# Side-chain requirements of a nanobody against NrdH-redoxin

The edge of a β-strand poses a particular chemical problem. Its backbone groups can hydrogen-bond to water as readily as to another protein, so a binder has to replace that water while also accommodating the polar and nonpolar side chains nearby. The site examined here, on NrdH-redoxin from a Chloroflexota bacterium, comprised such a strand and the helices and loops beside it.

Target sequence: MGELVINRISEPKVTLYSVSWCGWCDLARAWLDEHDVSYREIDVPDMQQERHEVLQVSGQLEVPVIVVESDGQQHVFLDERNSELRQVLGLKV

Starting nanobody (VHH): QVQLVESGGGLVQAGGSLRLSCAASGFDVELNAMHWYRQAPGKEREWVAAIEARSGITHYADSVKGRFTISRDNAKNTVYLQMNSLKPEDTAVYYCNVLLRISPGYLIAYWGQGTQVTVSA

Folding the sequences together gives this model.
């Protein structure tokens, strides 16, 4: 049996920016968990004006923000409901 | 095609000034958040400044606040970084970045190739 050489796409690196009390963040967490997505979570300041990292990655101050790094590209989702999120993560529709 | 081209870098003495330009094509700089980042040798890329889509509200890292100014010229589709009172620790490759809106709630980050700034003591 010959050795298979695969030019694989790197697995996505997923980061969730959130606050612990945010209901919308709970929905994002639940979605990621249900789809067995591995992610790093960054708790951001309660006050929007202090959320410098959220501004940097998303251009705005609201949470949640889901950042998916795949194949050298940074994809930014402002919630779990955009249909492209499944595709960028390589998940079945 | 989305393209970002930085220019205006060079060698300057401490205390000096430079103005960087980021010429954009394939999107409007007025309609998308634009950022400057920098990366010094052996260090991680660090955020420097941002200008918000539409509103034009500006934000700065503490290390450059009061010395650097981000601005844009919508007619030339260009973003600028005016760097004053330069210090040796400002030495880095400076990158322009856009968070391009693809669809509601979905952005893709695009980067320029960078321009070198070297500040001599």
């Amino acid at each position: 049996m010959g050795e298979l050489v695969i030019n694989r796409i790197s697995e996505p690196k997923v980061t969730l920016y959130s606050v612990s009390w945010c209901g919308w963040c709970d929905l994002a967490r639940a979605w990621l968990d249900e789809h067995d997505v591995s992610y790093r979570e960054i708790d951001v300041p309660d006050m929007q004006q202090e959320r410098h990292e959220v501004l940097q990655v998303s251009g705005q101050l609201e949470v949640p923000v889901i950042v998916v790094e795949s194949d050298g590209q940074q994809h930014v989702f402002l919630d779990e409901r955009n249909s492209e999120l499944r595709q960028v993560l390589g998940l079945k529709v | 095609q989305v393209q970002l081209v930085e220019s205006g870098g060079g060698l300057v003495q401490a205390g000096g000034s430079l103005r960087l330009s980021c010429a954009a094509s394939g999107f409007d700089v007025e309609l998308n958040a634009m950022h400057w980042y920098r990366q010094a040798p052996g260090k991680e890329r660090e955020w420097v400044a941002a200008i918000e889509a539409r509103s034009g509200i500006t934000h700065y890292a503490d290390s450059v606040k009061g010395r650097f100014t981000i601005s844009r010229d919508n007619a030339k589709n260009t973003v600028y970084l005016q760097m004053n009172s330069l210090k040796p620790e400002d030495t880095a490759v400076y990158y322009c970045n856009v968070l391009l809106r693809i669809s509601p709630g979905y952005l893709i980050a695009y980067w320029g190739q960078g321009t070198q700034v070297t500040v001599s003591a």

All structures and binding effects were computed, and none was measured. Residues are numbered sequentially along each chain, without an antibody numbering scheme. Each design introduced two edits into the best nanobody available at that point, termed the parent sequence.

In the starting model, CDR3 ran along the strand edge, with binder G105, L107 and A109 forming backbone hydrogen bonds to target L78, V76 and Q74, respectively. Binder H35, Y37, W47, H59 and L99 met the helical target segment L55–S58.

## The CDR3 loop at the strand edge

Design 1 combined G105P and Y106F. Binder G105 had paired with the backbone of target L78, while Y106 had hydrogen-bonded to target H75 and rested against H75, F77 and E84. Binding was evaluated for the pair, which was predicted to hurt it severely. No reliable complex was obtained. Proline lacks a backbone NH and phenylalanine lacks the tyrosine hydroxyl, so either edit could have removed a hydrogen bond.

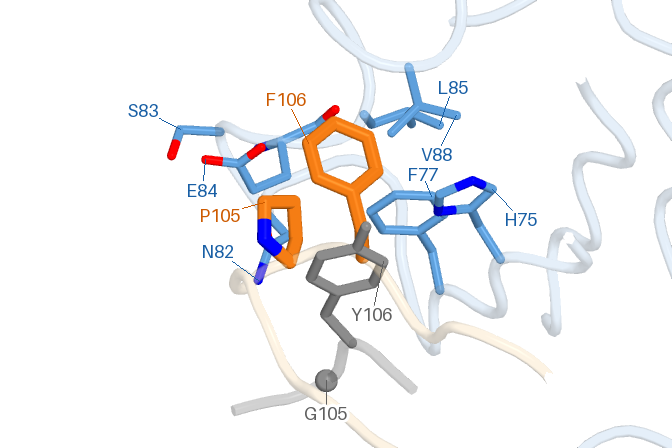
G105P and Y106F overlaid on the parent pose, with old side chains in gray, new ones in orange and target residues, including H75, F77 and E84, in blue. Throughout, dashed lines are the polar contacts of just the one model drawn; only those that persist from model to model count as bonds in the text.

Design 2 paired Y106N with I108P, replacing the ring beside target H75 and F77 and an isoleucine that had lain against target Q73 and H75. Introduced into the binder, these edits gave a predicted affinity that was badly compromised. The nanobody could not be placed with confidence. A proline within the paired segment probably distorted it, and asparagine offered little of the ring's surface.

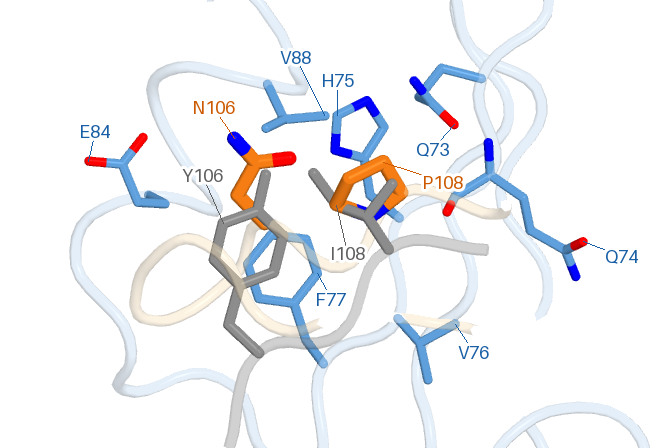
Y106N and I108P overlaid on the parent pose near target Q73, H75 and F77.

Design 3 carried P104I and L107I. The backbone of binder P104 had bonded to target N82, and the L107 side chain had contacted target S58 and V76. The main finding was that the modelled interaction was left about as it was. I107 retained its backbone bond and packing with target V76 but no longer packed on S58, I104 only grazed target N82, and binder Y37 lost its bond to target Q56. Another aliphatic residue at 107 apparently sufficed to maintain the pairing. The parent sequence was retained.

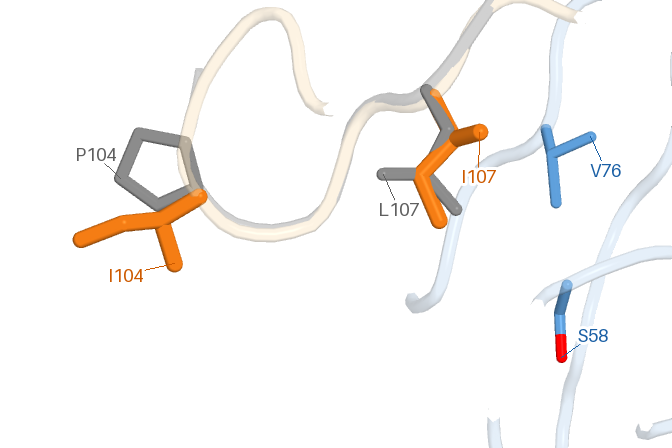
P104I and L107I with target S58 and V76.

Design 4 joined Y106N to L107F, altering neighbors that had covered target H75, F77 and E84 and target S58 and V76, respectively. On evaluation, the combination greatly hurt predicted binding. The binding mode was left uncertain. Loss of the ring at 106, shared with design 2, was a plausible cause, although the added bulk at 107 could also have contributed.

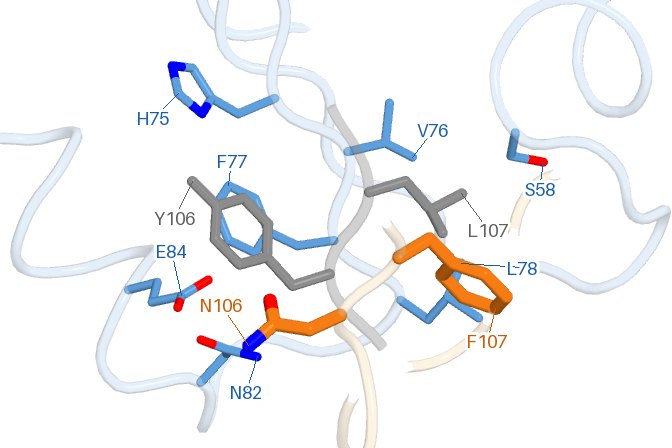
Y106N and L107F with target S58, H75, V76 and F77.

Design 5 contained L99Y and G105R. Binder L99 had sat against target V57 and S58, and G105 alongside target L78. Together the edits gave a much poorer computed affinity. No dependable pose emerged to explain this, but both edits enlarged residues close to the target and may have crowded the interface.

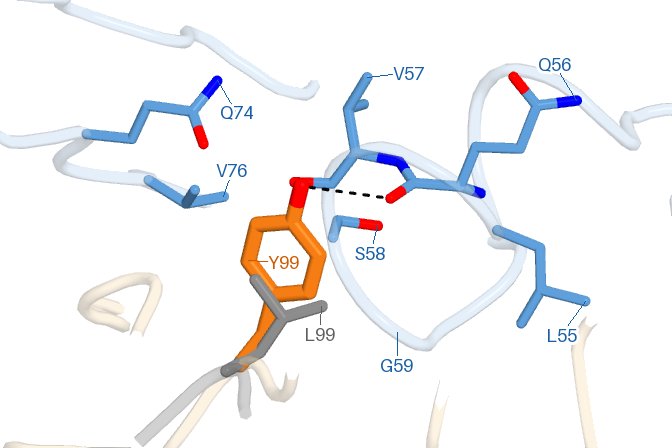
L99Y with target Q56, V57, S58 and their neighbors.

Design 6 removed two tyrosines through Y106A and Y110G. The first had engaged target H75, F77 and E84, whereas the second had only brushed target Q73. The notable result was a marked weakening of the predicted interaction. A106 reached only target F77, G110 made no lasting contact, and a new bond from binder S103 to target E84 did not compensate. The lost contacts pointed to position 106, although glycine at 110 might also have loosened the loop.

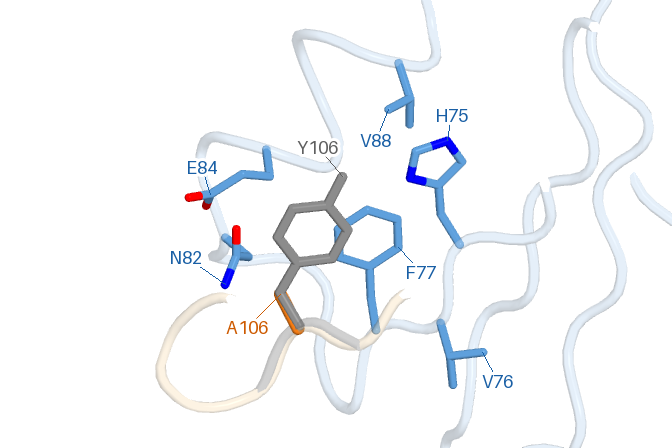
Y106A with target H75, F77 and E84.

## CDR2 and CDR3 across the helix and strand

Design 7 combined H59L in CDR2 with G105F. Binder H59 had leaned on target L55, and G105 had bonded to target L78. When evaluated, these edits hurt predicted binding. Binder L59 made no persistent contact. F105 kept the backbone bond and added packing against target L78 and D79, but binder S103 and P104 both lost their bonds to target N82. Accommodating the ring may have displaced the preceding turn.

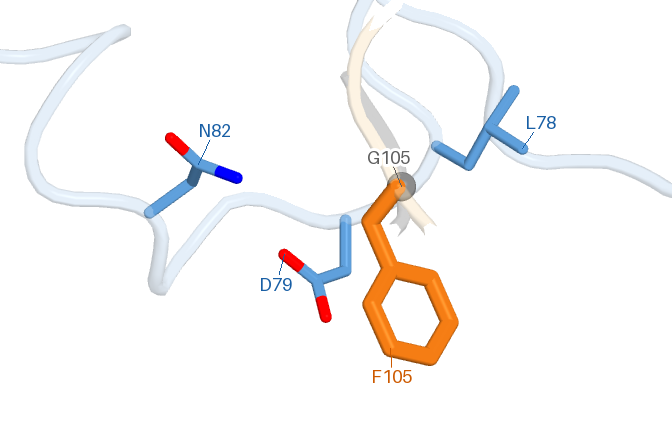
G105F with target L78, D79 and N82.

Design 8 made two leucines polar through L99E and L107S. They had contacted target V57 and V76, respectively, and both had touched target S58. In the binder, the substitutions gave a reduced predicted affinity. E99 still lay against target V57 and S58, S107 kept only its backbone bond, and binder S103 released target N82. The likely costs were lost nonpolar packing and a carboxylate placed beside a valine.

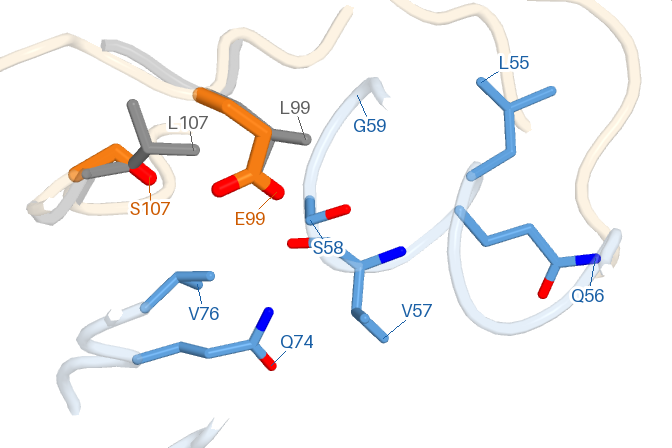
L99E and L107S with target V57, S58 and V76.

Design 9 introduced G105D, opposite target L78, and I108A, which shortened the side chain lying on target Q73 and H75. The essential point was that the modelled interaction became far weaker. D105 preserved its backbone bond and packed on target L78 and D79, bringing two negative charges together. A108 scarcely reached the strand, and binder P104 lost its bond to target N82. Repulsion and reduced packing were both plausible causes.

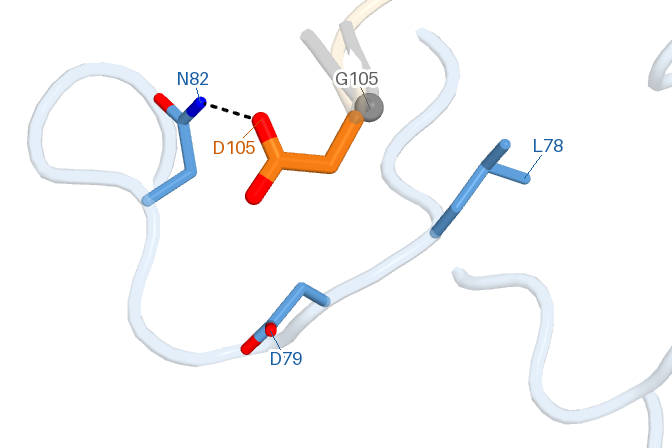
G105D with target L78, D79 and N82.

Design 10 carried A50T and I108L. Binder A50, in CDR2, had made no stable contact, while I108 had touched target Q73 and H75. Binding was evaluated for these edits, which were predicted to help it. T50 now packed against target L55, as did binder E52, and L108 lay on target H75. Binder L107 shifted from target S58 to L78, and binder Y37 lost its bond to target Q56. Threonine may have filled a small gap beside the helix, although its effect was not separated from that of L108. This design became the parent sequence.

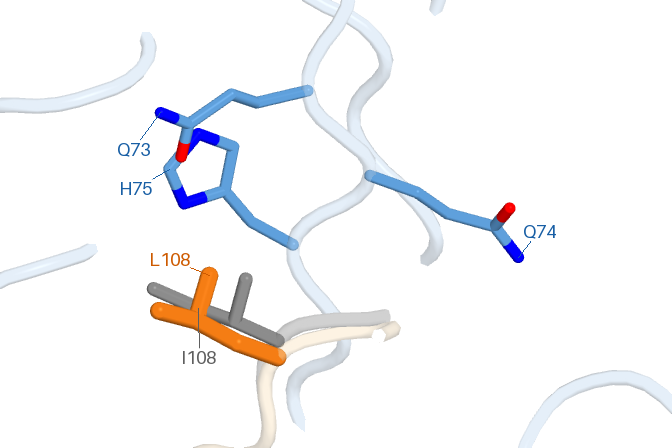
I108L with target Q73, Q74 and H75.

Design 11 installed aromatic rings through T50Y and L107F, where threonine had met target L55 and leucine had met target V76 and L78. Introduced into the new parent sequence, they gave a sharply lower computed affinity. Y50 hardly touched target L55, and binder E52 and H59 lost their packing there too. F107 kept its backbone bond to target V76 but packed only on L78. The rings were probably too large to let the surfaces close.

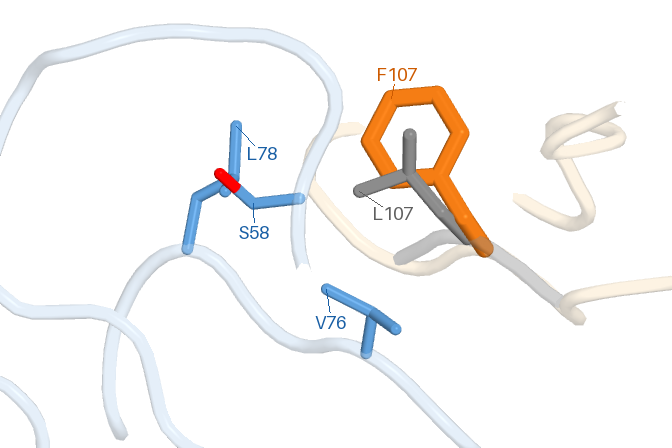
L107F with target S58, V76 and L78.

## The helix-facing surface and the CDR3 tyrosine

Design 12 combined H35N in CDR1 with E52K in CDR2, at positions that had rested on target Q56 and L55, respectively. The chief observation was a much weaker predicted interaction. N35 made only marginal contact with target Q56, as did K52 with target G59, and binder A33 no longer packed on that glycine. Asparagine may have been too short to replace the imidazole, while the role of the charge reversal remained unresolved.

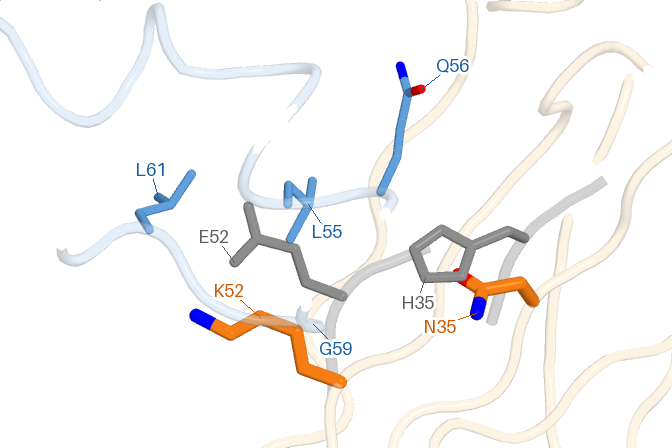
H35N and E52K with target L55, Q56, G59 and L61.

Design 13 paired H35T with Y106L, replacing the histidine on target Q56 and the tyrosine bonded to target H75. Evaluation showed that the pair hurt modelled binding substantially. T35 lost steady contact with the target. L106 still covered target H75, F77 and E84 but could not supply the hydrogen bond, and binder A109 lost its backbone pairing with target Q74. Although binder Y37 regained its bond to target Q56, the hold on both helix and strand appeared to have loosened.

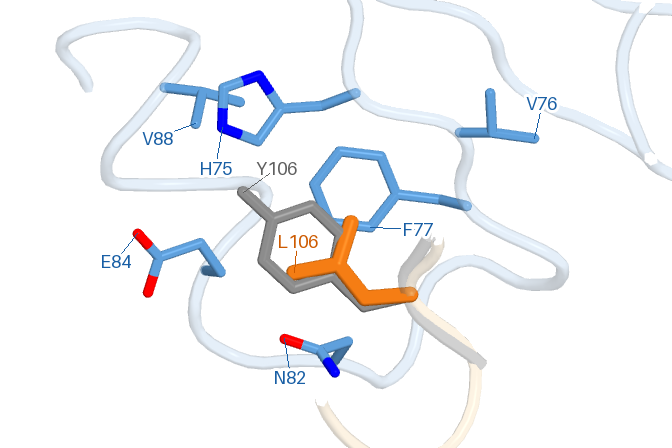
Y106L with target H75, F77 and E84.

Design 14 altered the same partners of target Q56 and H75 with H35D and Y106H. The resulting affinity was predicted to be severely compromised. No trustworthy arrangement of the complex was found. Partly burying an aspartate could have been costly, and histidine may have been too small to stand in for tyrosine.

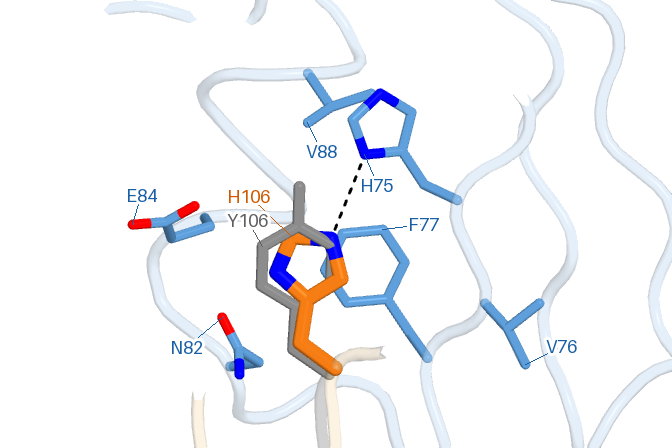
Y106H with target H75, F77 and E84.

Design 15 contained G105S and Y106W, at the glycine paired with target L78 and the tyrosine lying over target H75, F77 and E84. The central result was that the computed interaction weakened greatly. Yet W106 reproduced the tyrosine's contacts, including a hydrogen bond to target H75. S105 kept its backbone pairing and gained a bond to target N82, while binder P104 lost its own. These contacts did not explain so large a decline.

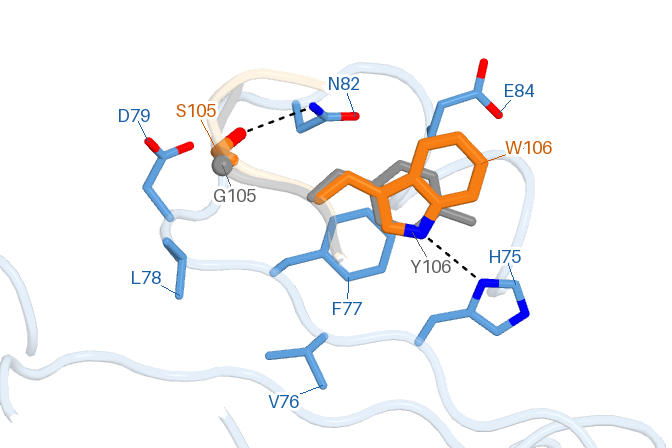
G105S and Y106W with target H75, F77, L78 and N82.

## The paired strand and its periphery

Design 16 carried S55T and A109L. Binder S55, in CDR2, had made no sustained contact, whereas A109 had packed against target Q74 and paired with its backbone. Binding was evaluated for the two edits, which helped it in the prediction. T55 remained out of steady contact, while L109 kept the interactions with target Q74 and added a bond from its backbone to target Q73. Elsewhere, binder H35 bonded to the backbone of target Q56, binder W47 gained packing on target L55 as binder E52 lost it, and binder L107 returned from target L78 to S58. The leucine may have settled the end of the strand, though an indirect effect of T55 could not be excluded. Both edits entered the parent sequence.

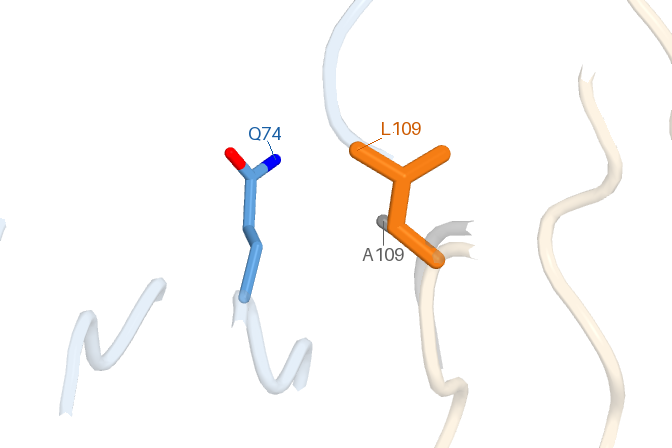
A109L with target Q74.

Design 17 combined the reversion T50A with L108K. In the parent sequence, T50 had touched target L55, and L108 had touched target Q73 and H75. Placed in the binder, these edits gave a lower expected affinity. A50 barely reached target L55, and binder H35 lost its bond to target Q56. K108 stayed on target H75 and hydrogen-bonded to Q73. This was consistent with useful packing by threonine at 50, although the lysine might have carried its own desolvation cost.

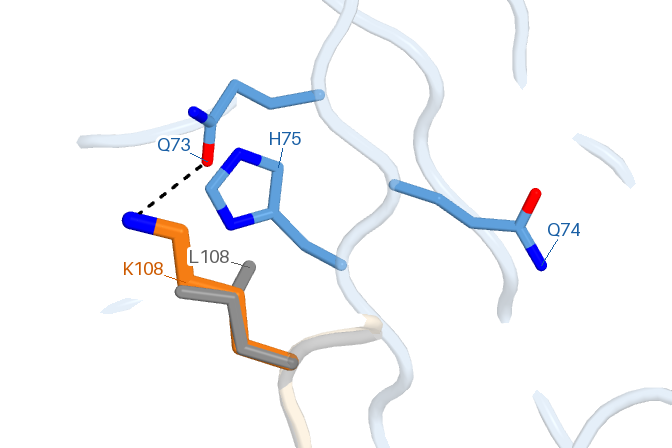
L108K with target Q73, Q74 and H75.

Design 18 introduced S103P and L107M. Binder S103 had hydrogen-bonded to target N82, and L107 had packed against target S58 and V76. The key finding was a large loss in the predicted strength of the interaction. The complex could not be modelled reliably. Proline removed a hydroxyl and may have reshaped the turn, while the more flexible methionine may have packed less firmly than leucine.

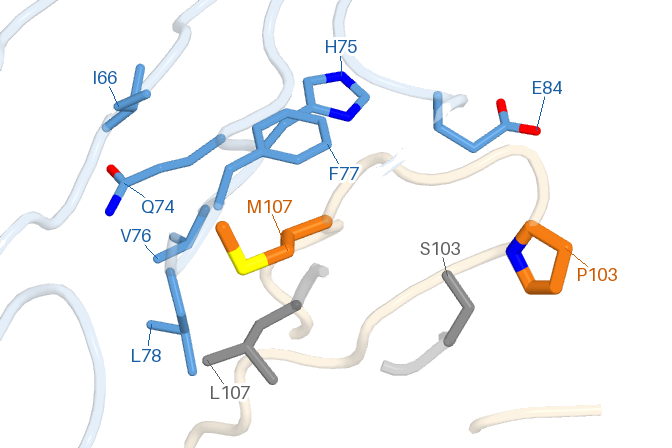
S103P and L107M overlaid on the parent pose near target V76, F77 and L78.

## The complete interface

Design 16 was the best overall. It carried A50T, S55T, I108L and A109L and was predicted to bind far better than the starting nanobody.

Final sequence: QVQLVESGGGLVQAGGSLRLSCAASGFDVELNAMHWYRQAPGKEREWVATIEARTGITHYADSVKGRFTISRDNAKNTVYLQMNSLKPEDTAVYYCNVLLRISPGYLLLYWGQGTQVTVSA

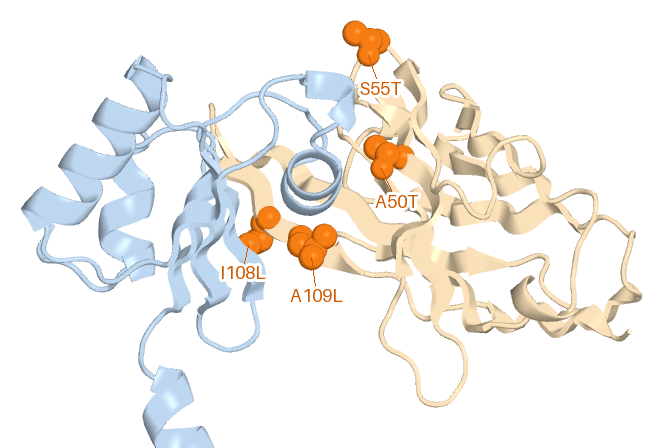
The final complex, with the target in pale blue, the binder in pale orange and the side chains changed by A50T, S55T, I108L and A109L as orange spheres.

Because edits always came in pairs, preferences at single positions remained inferences. The predictions favored a CDR3 whose backbone paired with target L78, V76 and Q74 through binder positions 105, 107 and 109. The preferred residues were glycine at 105, tyrosine at 106 to combine packing with a bond to target H75, leucine or isoleucine at 107, and leucines at 108 and 109. Binder S103 and P104 tied the preceding turn to target N82. Against the target's L55–S58 helix, the predictions favored binder histidines at 35 and 59, leucine at 99 and a compact threonine at 50, alongside the unedited W47.

The changes to avoid, as predicted, were new prolines at binder positions 103, 105 or 108, aromatic bulk at 50, 99 or 107, polar replacements for the leucines at 99 and 107, and a negative charge beside target D79. Every design that replaced binder H35, G105 or Y106 was predicted to bind less well, even when the substitution was conservative.